A binder at this site on the Nitrospira Fe-S cluster protector protein faced a mixed chemical problem. It had to cover a loop bearing aromatic and aliphatic side chains, while also accommodating helices where hydrophobic residues lay among arginines and acidic groups.

Target sequence: MADVACVTCGQTGEAITAPLFLGKLETEIKAKVCLGCWKKWEGMRVMVINEYQVNLGDESGRDLVRKQMKAFLKLGEQADSSKVAENFRPPTS

The starting design was a helical minibinder of 86 residues: NNLKKKQKKIYKKLMKHKKMRKFFKKLAKKLGSEELAKEFMKQMAGAMAKAKSKKEAKQFALTKLIHLPDDELVEEGLKAVKDFFN

Computed backbone of the complex, before any changes:
């Protein structure tokens, strides 16, 4: 049983052992994020997609979700709230 | 173990679906491993198994696609998921 010192919650938690299919980001995420925090991001991800009306076929939409992922998980570089706000598109209805 | 049974049923349905098999073949080619592509499809089925509605299952399936690093794979997967739930 593997554990990781999770940067998201600041606690030691169960490591992610299953493939995540995140390309180059996968190694960093598995090294820094516990399974519990990853699962919390998975729930938040649905909300981000719905609230921002993300176009999944669009590179900017996928990039937005990747940036939100890094911010939620507290990975690497600073999450830039002003840049996220520039791409923010609230529901029109 | 209802969740595992539901996942297996969904996985079988995904792999019988023509457009999902097309996506699977592209995924296996890009990943260089049929085993990894099967794992991706099992993860998609597992996510869908947790859904409490068809709408929620579609959303859960779509979220598996957004972290793929290849635009062609994402587009093929979007087509396949949309067709599967049509």

All structures were generated by modelling, and effects on binding were predicted by scoring them rather than measured.

## Mutant 1: Leu36Ala/Asp71Glu

In the starting binder, Leu36 on helix 3 grazed target Phe21, while Asp71 on helix 5 formed a salt bridge with target Arg62, close to the like-charged Glu59. Leu36Ala/Asp71Glu was predicted to be neutral, and the start remained the running best. Ala36 still grazed the ring, and Glu71 reached both Arg62 and Arg66 of the target. Continued repulsion from Glu59 may have limited the benefit.

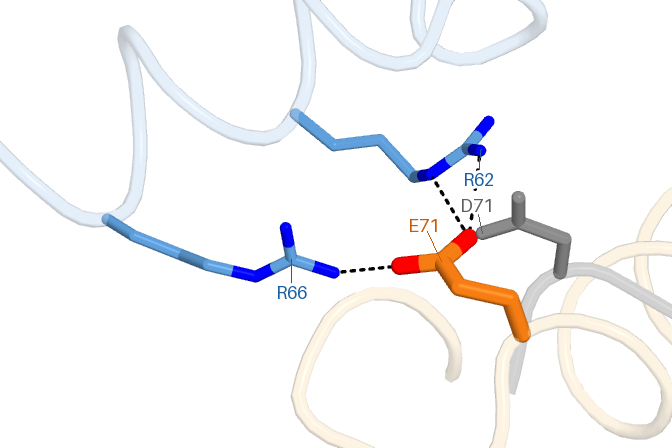
Asp71Glu is shown with the old side chain in gray, the new one in orange, and target Arg62 and Arg66 in blue. Here and below, any dashes link polar atoms that lie close in one sampled model; only those that persist from model to model count as bonds in the text.

## Mutant 2: Thr63Ser

Thr63Ser removed a methyl group from a helix 4 residue that rested against target Arg45. Computed binding hardly moved, and the substitution was not kept. Serine maintained the contact, suggesting that the methyl added little.

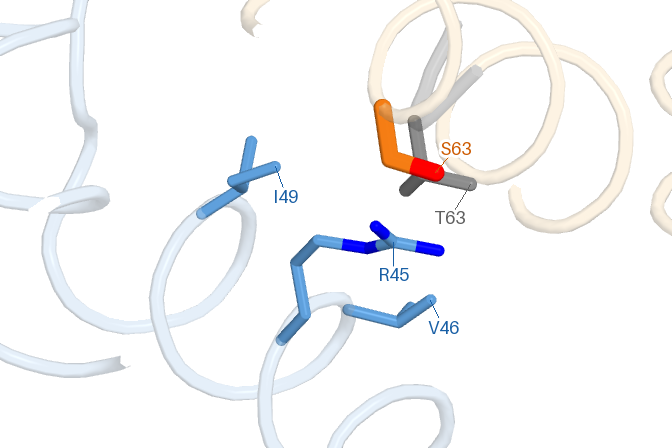
Thr63Ser is shown with target Arg45, Val46 and Ile49.

## Mutant 3: Glu39Met

Glu39 on binder helix 3 lay against Pro19 and Phe21 of the target loop. Glu39Met was predicted to be deleterious and was dropped. The methionine could not be placed reliably, so its contacts offered no explanation.

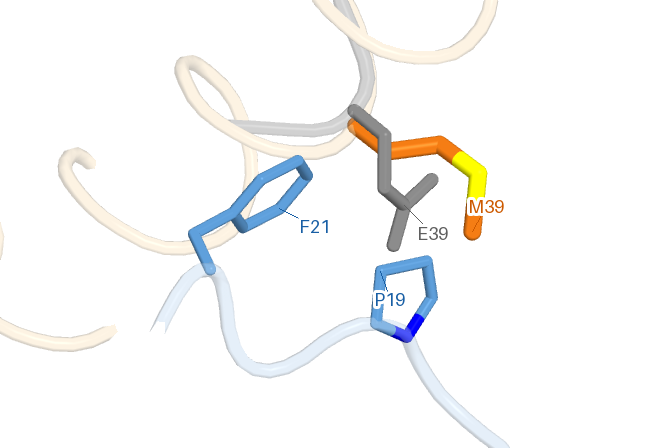
Glu39Met is shown with target Pro19 and Phe21.

## Mutant 4: His67Gln

His67 on binder helix 4 touched target Leu22, Arg45 and Met69, and hydrogen-bonded to Arg45. With His67Gln, computed binding went up, giving a new running best. Glutamine retained the Arg45 hydrogen bond, added one to the backbone of target Leu20, and packed against Leu22 and Trp38. Its flexible amide probably bridged the target's loop and helix better than the ring had. Elsewhere, binder Thr63 reached target Ile49, binder Pro69 met Leu22, and binder Glu75 paired with Arg62.

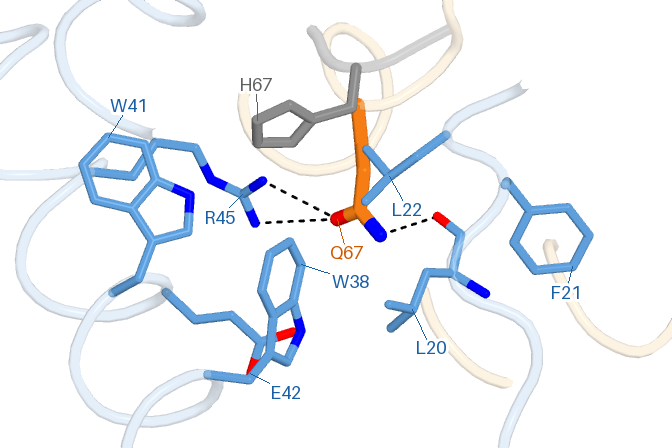
His67Gln is shown with target residues including Leu20, Leu22, Trp38 and Arg45.

## Mutant 5: Phe40Leu

Phe40Leu replaced a helix 3 ring that packed against target Phe21. The mutant was inferior by the score, so Phe40 stayed. Leucine still touched Phe21, and binder Pro69 gained target Gly23, but binder Leu36 lost its packing on Phe21. The larger aromatic side chain likely made a more complete seat for the target's ring.

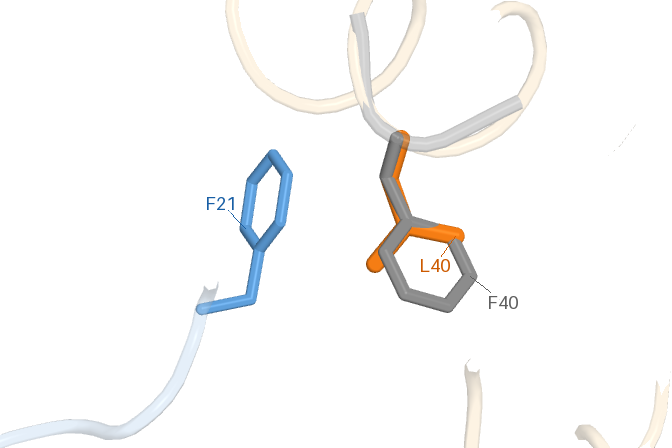
Phe40Leu is shown with target Phe21.

## Mutant 6: Thr63Ile/Asp71Asn

Binder Thr63 now touched target Arg45 and Ile49, while binder Asp71 paired with Arg62 but pressed against Glu59. Thr63Ile/Asp71Asn was predicted to be beneficial, and both substitutions were carried forward. Isoleucine added target Val46 to the existing contacts, plausibly covering this hydrophobic patch more fully. Asparagine gave up the salt bridge but replaced repulsion from Glu59 with a hydrogen bond. This mutant alone could not apportion the gain.

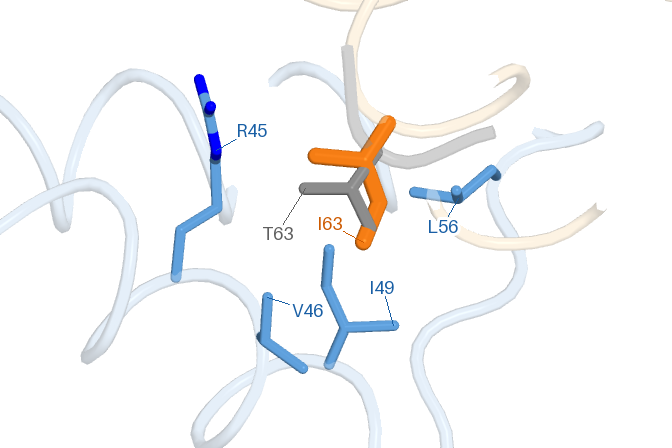
Thr63Ile is shown with target Arg45, Val46, Ile49 and Leu56.

## Mutant 7: Gln59Ser/Ile66Tyr

On binder helix 4, Gln59 hydrogen-bonded to target Asn50, and Ile66 sat among target Leu56, Arg62 and Val65. Gln59Ser/Ile66Tyr was predicted to be severely damaging and was discarded. Serine made no lasting contact, tyrosine exchanged Val65 for Gly57, and binder Leu36, Pro69 and Asn71 lost packing. The missing hydrogen bond, a poorly fitting ring, or both could have been responsible.

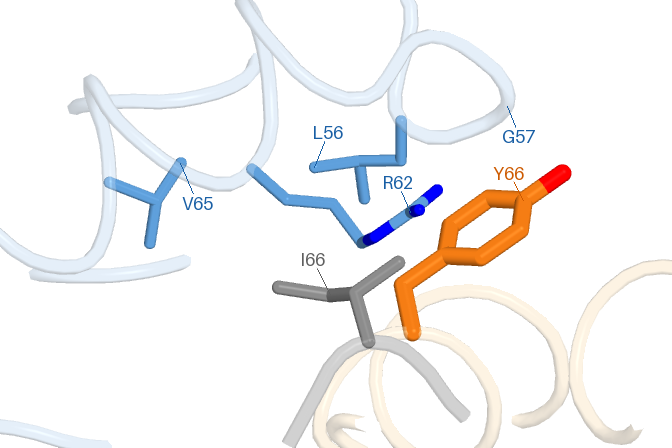
Ile66Tyr is shown with target Leu56, Gly57, Arg62 and Val65.

## Mutant 8: Gln43Phe

Gln43 on binder helix 3 hydrogen-bonded to the backbone of target Pro19 and leaned on Phe21. Computed binding went down with Gln43Phe, and glutamine was retained. The new ring touched Phe21 but could not make the hydrogen bond, which may have held the loop in register. Binder Leu31, Glu39 and Phe60 lost contact with target Phe21, Pro19 and Val46, respectively. Binder Lys64 gained a salt bridge to target Glu42 but also approached the like-charged Arg45.

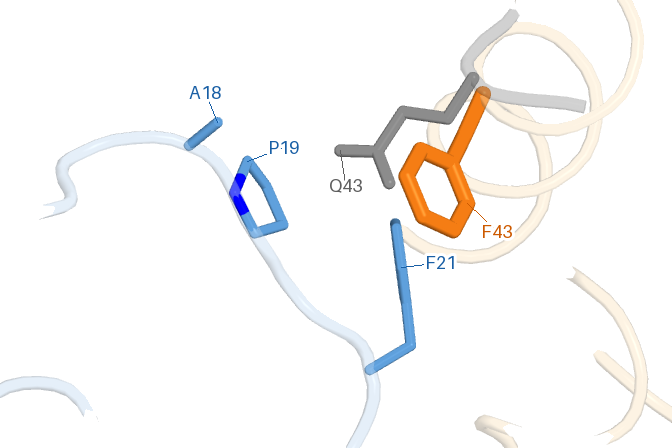
Gln43Phe is shown with target Ala18, Pro19 and Phe21.

## Mutant 9: Asn71Asp

Asn71Asp restored the original acid where the binder's amide hydrogen-bonded to target Glu59. The change was predicted to be neutral, and Asn71 stayed. Aspartate formed salt bridges with target Arg62 and Arg66, apparently balancing renewed repulsion from Glu59. By separating the earlier pair, this mutant pointed to Thr63Ile as the main source of that gain.

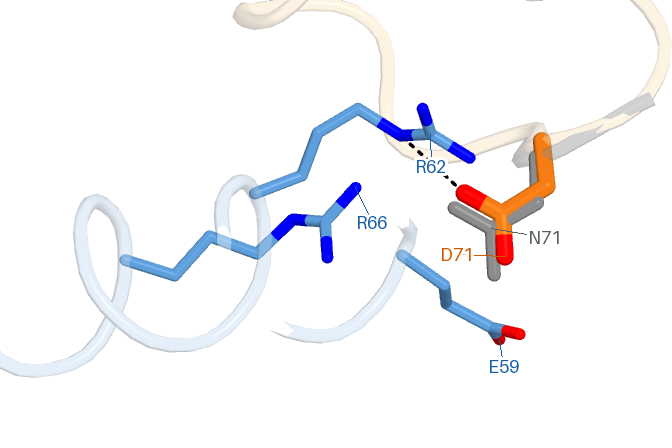
Asn71Asp is shown with target Glu59, Arg62 and Arg66.

## Mutant 10: Ala61Gly

Ala61Gly trimmed a helix 4 residue that had no persistent contact with the target. The mutant was superior by the score and became the running best. Glycine made no such contact either, leaving the gain unexplained, especially as it usually destabilizes helices.

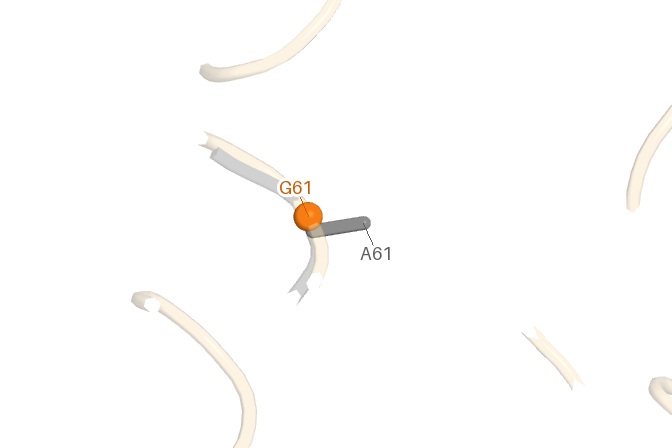
Ala61Gly is shown, with no target residue near enough to be drawn.

## Mutant 11: Leu68Tyr/Leu78Ala

Leu68, in the binder loop after helix 4, brushed target Phe21 and Arg66, while Leu78 on helix 5 brushed target Leu56, Gly57 and Arg62. Computed binding went down sharply with Leu68Tyr/Leu78Ala, and both leucines stayed. Tyr68 packed against Phe21, whereas Ala78 had no stable partner on the target. These modest contact changes hardly explained the loss; one or both leucines may have supported the binder's own fold.

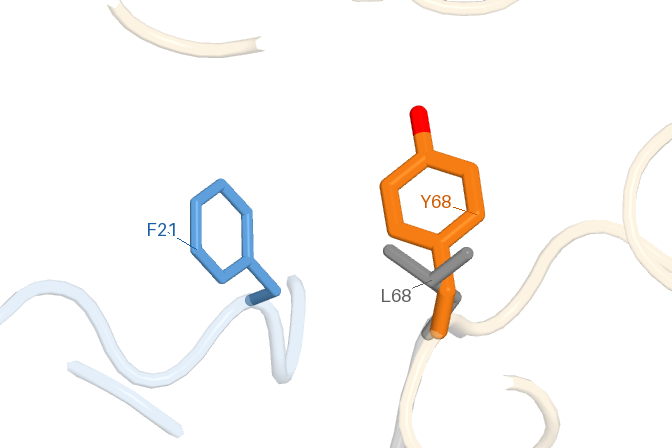
Leu68Tyr is shown with target Phe21.

## Mutant 12: Lys9Arg/Leu36Arg

Lys9 on binder helix 1 had no regular target contact, and Leu36 on helix 3 now rested on target Pro19. Lys9Arg/Leu36Arg was predicted to be advantageous, and both entered the running best. Arg9 remained out of contact, while Arg36 packed against target Phe21. Arginine's long chain and flat cationic tip suit an aromatic neighbour, making position 36 the likelier contributor, although neither substitution was tested alone.

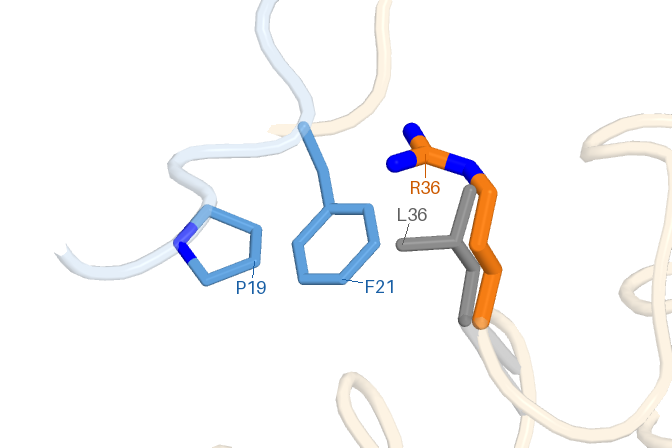
Leu36Arg is shown with target Pro19 and Phe21.

## Mutant 13: Asn71Glu

Binder Asn71 by now hydrogen-bonded to both Glu59 and Arg62 of the target. Asn71Glu was inferior by the score and was set aside. Glutamate formed salt bridges with target Arg62 and Arg66 but lay near Asp63 as well as Glu59. That additional repulsion might explain why an acid cost more here than in the earlier mutants.

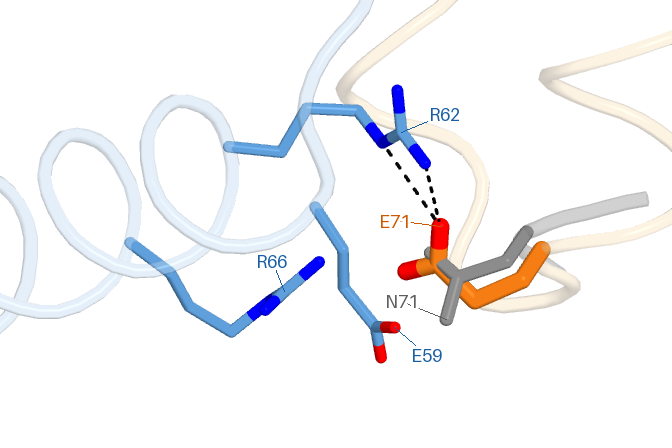
Asn71Glu is shown with target Glu59, Arg62 and Arg66.

## Mutant 14: Arg36Leu/Pro69Asp

Binder Arg36 lay against target Phe21, and Pro69 in the binder loop lay against target Leu22. Arg36Leu/Pro69Asp was predicted to be deleterious, leaving the running best unchanged. Leucine only skimmed target Pro19 and Phe21, while aspartate left Leu22 for a salt bridge with Arg66. The new charge pair apparently failed to repay the lost packing, though the two effects could not be separated.

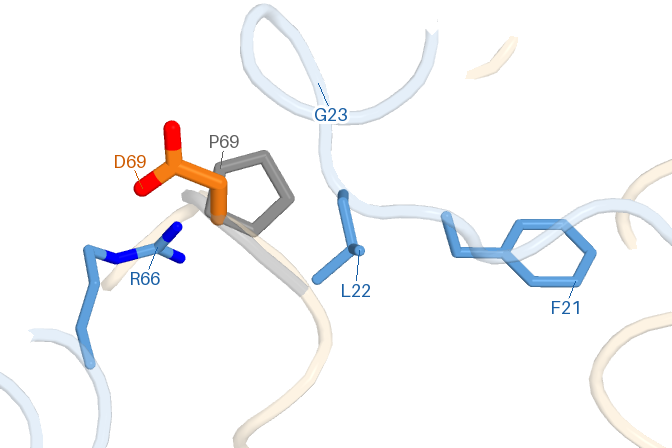
Pro69Asp is shown with target Phe21, Leu22, Gly23 and Arg66.

## Mutant 15: Ile63Thr/Glu75Lys

Binder Ile63 covered target Arg45, Val46 and Ile49, and Glu75 on helix 5 formed a salt bridge with target Arg62. Ile63Thr/Glu75Lys sent computed binding steeply down and was rejected. Threonine lost Val46, and lysine lost the salt bridge, merely grazing target Gly57. Binder Pro69 also left Leu22, and binder Asn71 lost its hydrogen bond to Glu59. Reversing a charge beside an arginine probably compounded the loss of isoleucine.

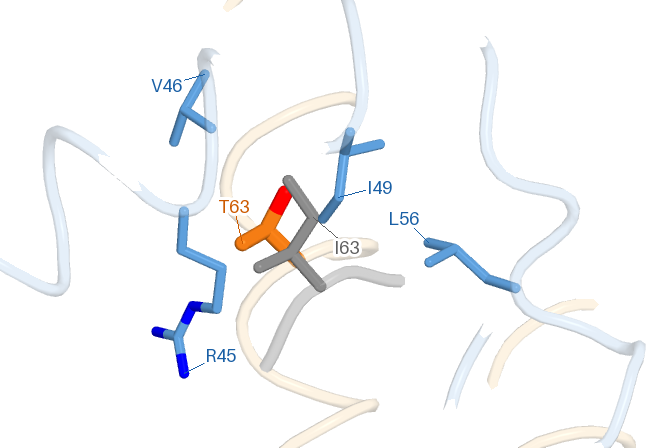
Ile63Thr is shown with target Arg45, Val46, Ile49 and Leu56.

## Mutant 16: Ile66Leu/Val74Tyr

Binder Ile66 contacted target Leu56, Arg62 and Val65, and Val74 on helix 5 touched the same arginine. Ile66Leu/Val74Tyr was far inferior by the score and was not adopted. Leucine kept the same partners, and tyrosine added packing and a backbone hydrogen bond at Leu56, although binder Asn71 no longer packed against target Glu59. The contacts did not account for so large a loss; altered branching or crowding by the ring were possible causes.

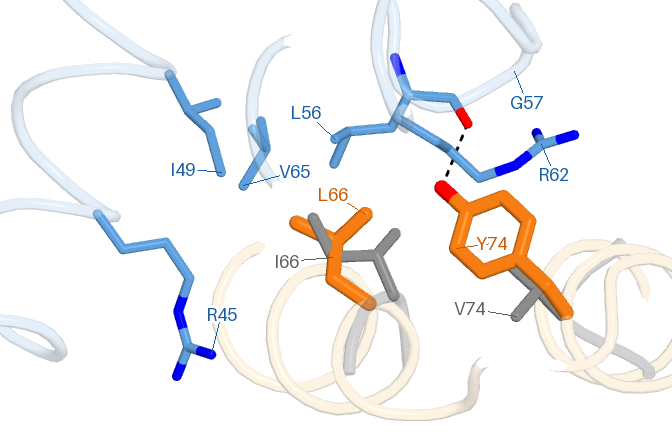
Ile66Leu/Val74Tyr is shown with target residues including Leu56, Gly57, Arg62 and Val65.

## Mutant 17: Leu62Pro/Ile66Leu

On binder helix 4, Leu62 lightly touched target Leu56, while Ile66 sat against target Leu56, Arg62 and Val65. Leu62Pro/Ile66Leu was predicted to be strongly deleterious and was dropped. Proline kept the light contact, and Leu66 exchanged target Arg62 for Arg45. Proline, lacking a backbone hydrogen-bond donor, may have distorted the helix. However, Ile66Leu appeared in both this mutant and the previous one, so it could have shared the blame.

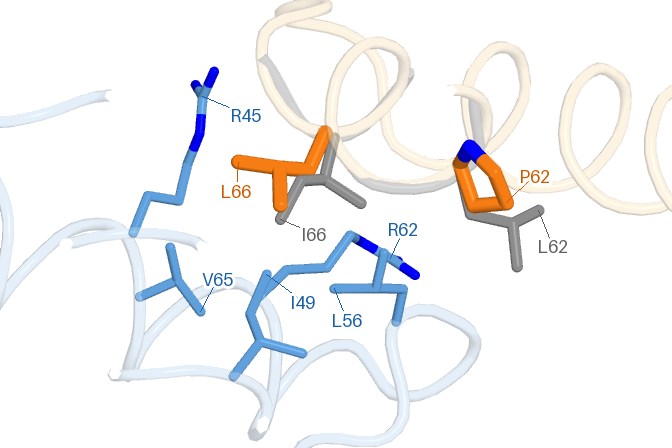
Leu62Pro/Ile66Leu is shown with target Arg45, Ile49, Leu56, Arg62 and Val65.

## The resulting design

The overall best was mutant 12, which carried Lys9Arg/Leu36Arg/Ala61Gly/Thr63Ile/His67Gln/Asp71Asn. It was far superior to the start by the score, and its interface was predicted with confidence.

Final sequence: NNLKKKQKRIYKKLMKHKKMRKFFKKLAKKLGSEERAKEFMKQMAGAMAKAKSKKEAKQFGLIKLIQLPDNELVEEGLKAVKDFFN

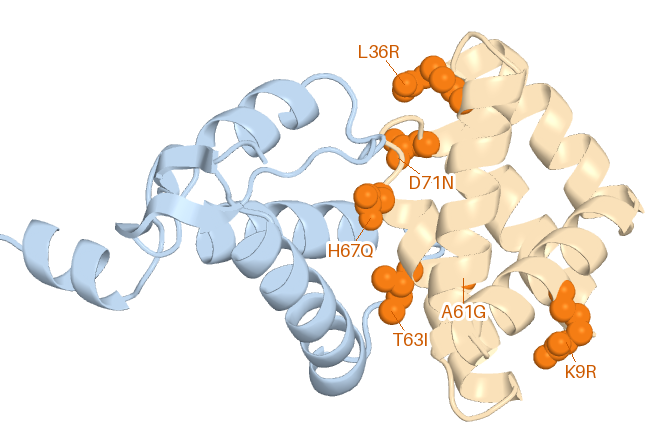
The final complex is shown with the target in pale blue, the binder in pale orange, and side chains that differ from the start as orange spheres.

## What the target wants from a binder

The predictions favored surrounding target Phe21 with binder Leu31, Arg36, Glu39, Phe40 and Gln43, with an aromatic ring at position 40. They also favored glutamines at binder positions 43 and 67, hydrogen-bonded to the target loop's backbone. Along helix 4, the preferred design set hydrophobic Phe60 and Ile63 against the patch around target Val46, Ile66 against target Leu56 and Val65, and polar Gln59 against target Asn50. Binder Pro69 covered target Leu22, while compact Val74 and acidic Glu75 met target Arg62. At binder position 71, asparagine and aspartate served about equally.

The predictions argued against Glu39Met, Phe40Leu, Gln43Phe and Asn71Glu individually. Evidence from paired substitutions alone urged caution about replacing binder Gln59, Ile66, Leu68, Pro69 or Leu78, and about proline in helix 4, bulk at position 74 or positive charge at 75. Added salt bridges to target Arg66 never came with better computed binding, whereas the clearest predicted gains accompanied a backbone hydrogen bond and fuller hydrophobic packing.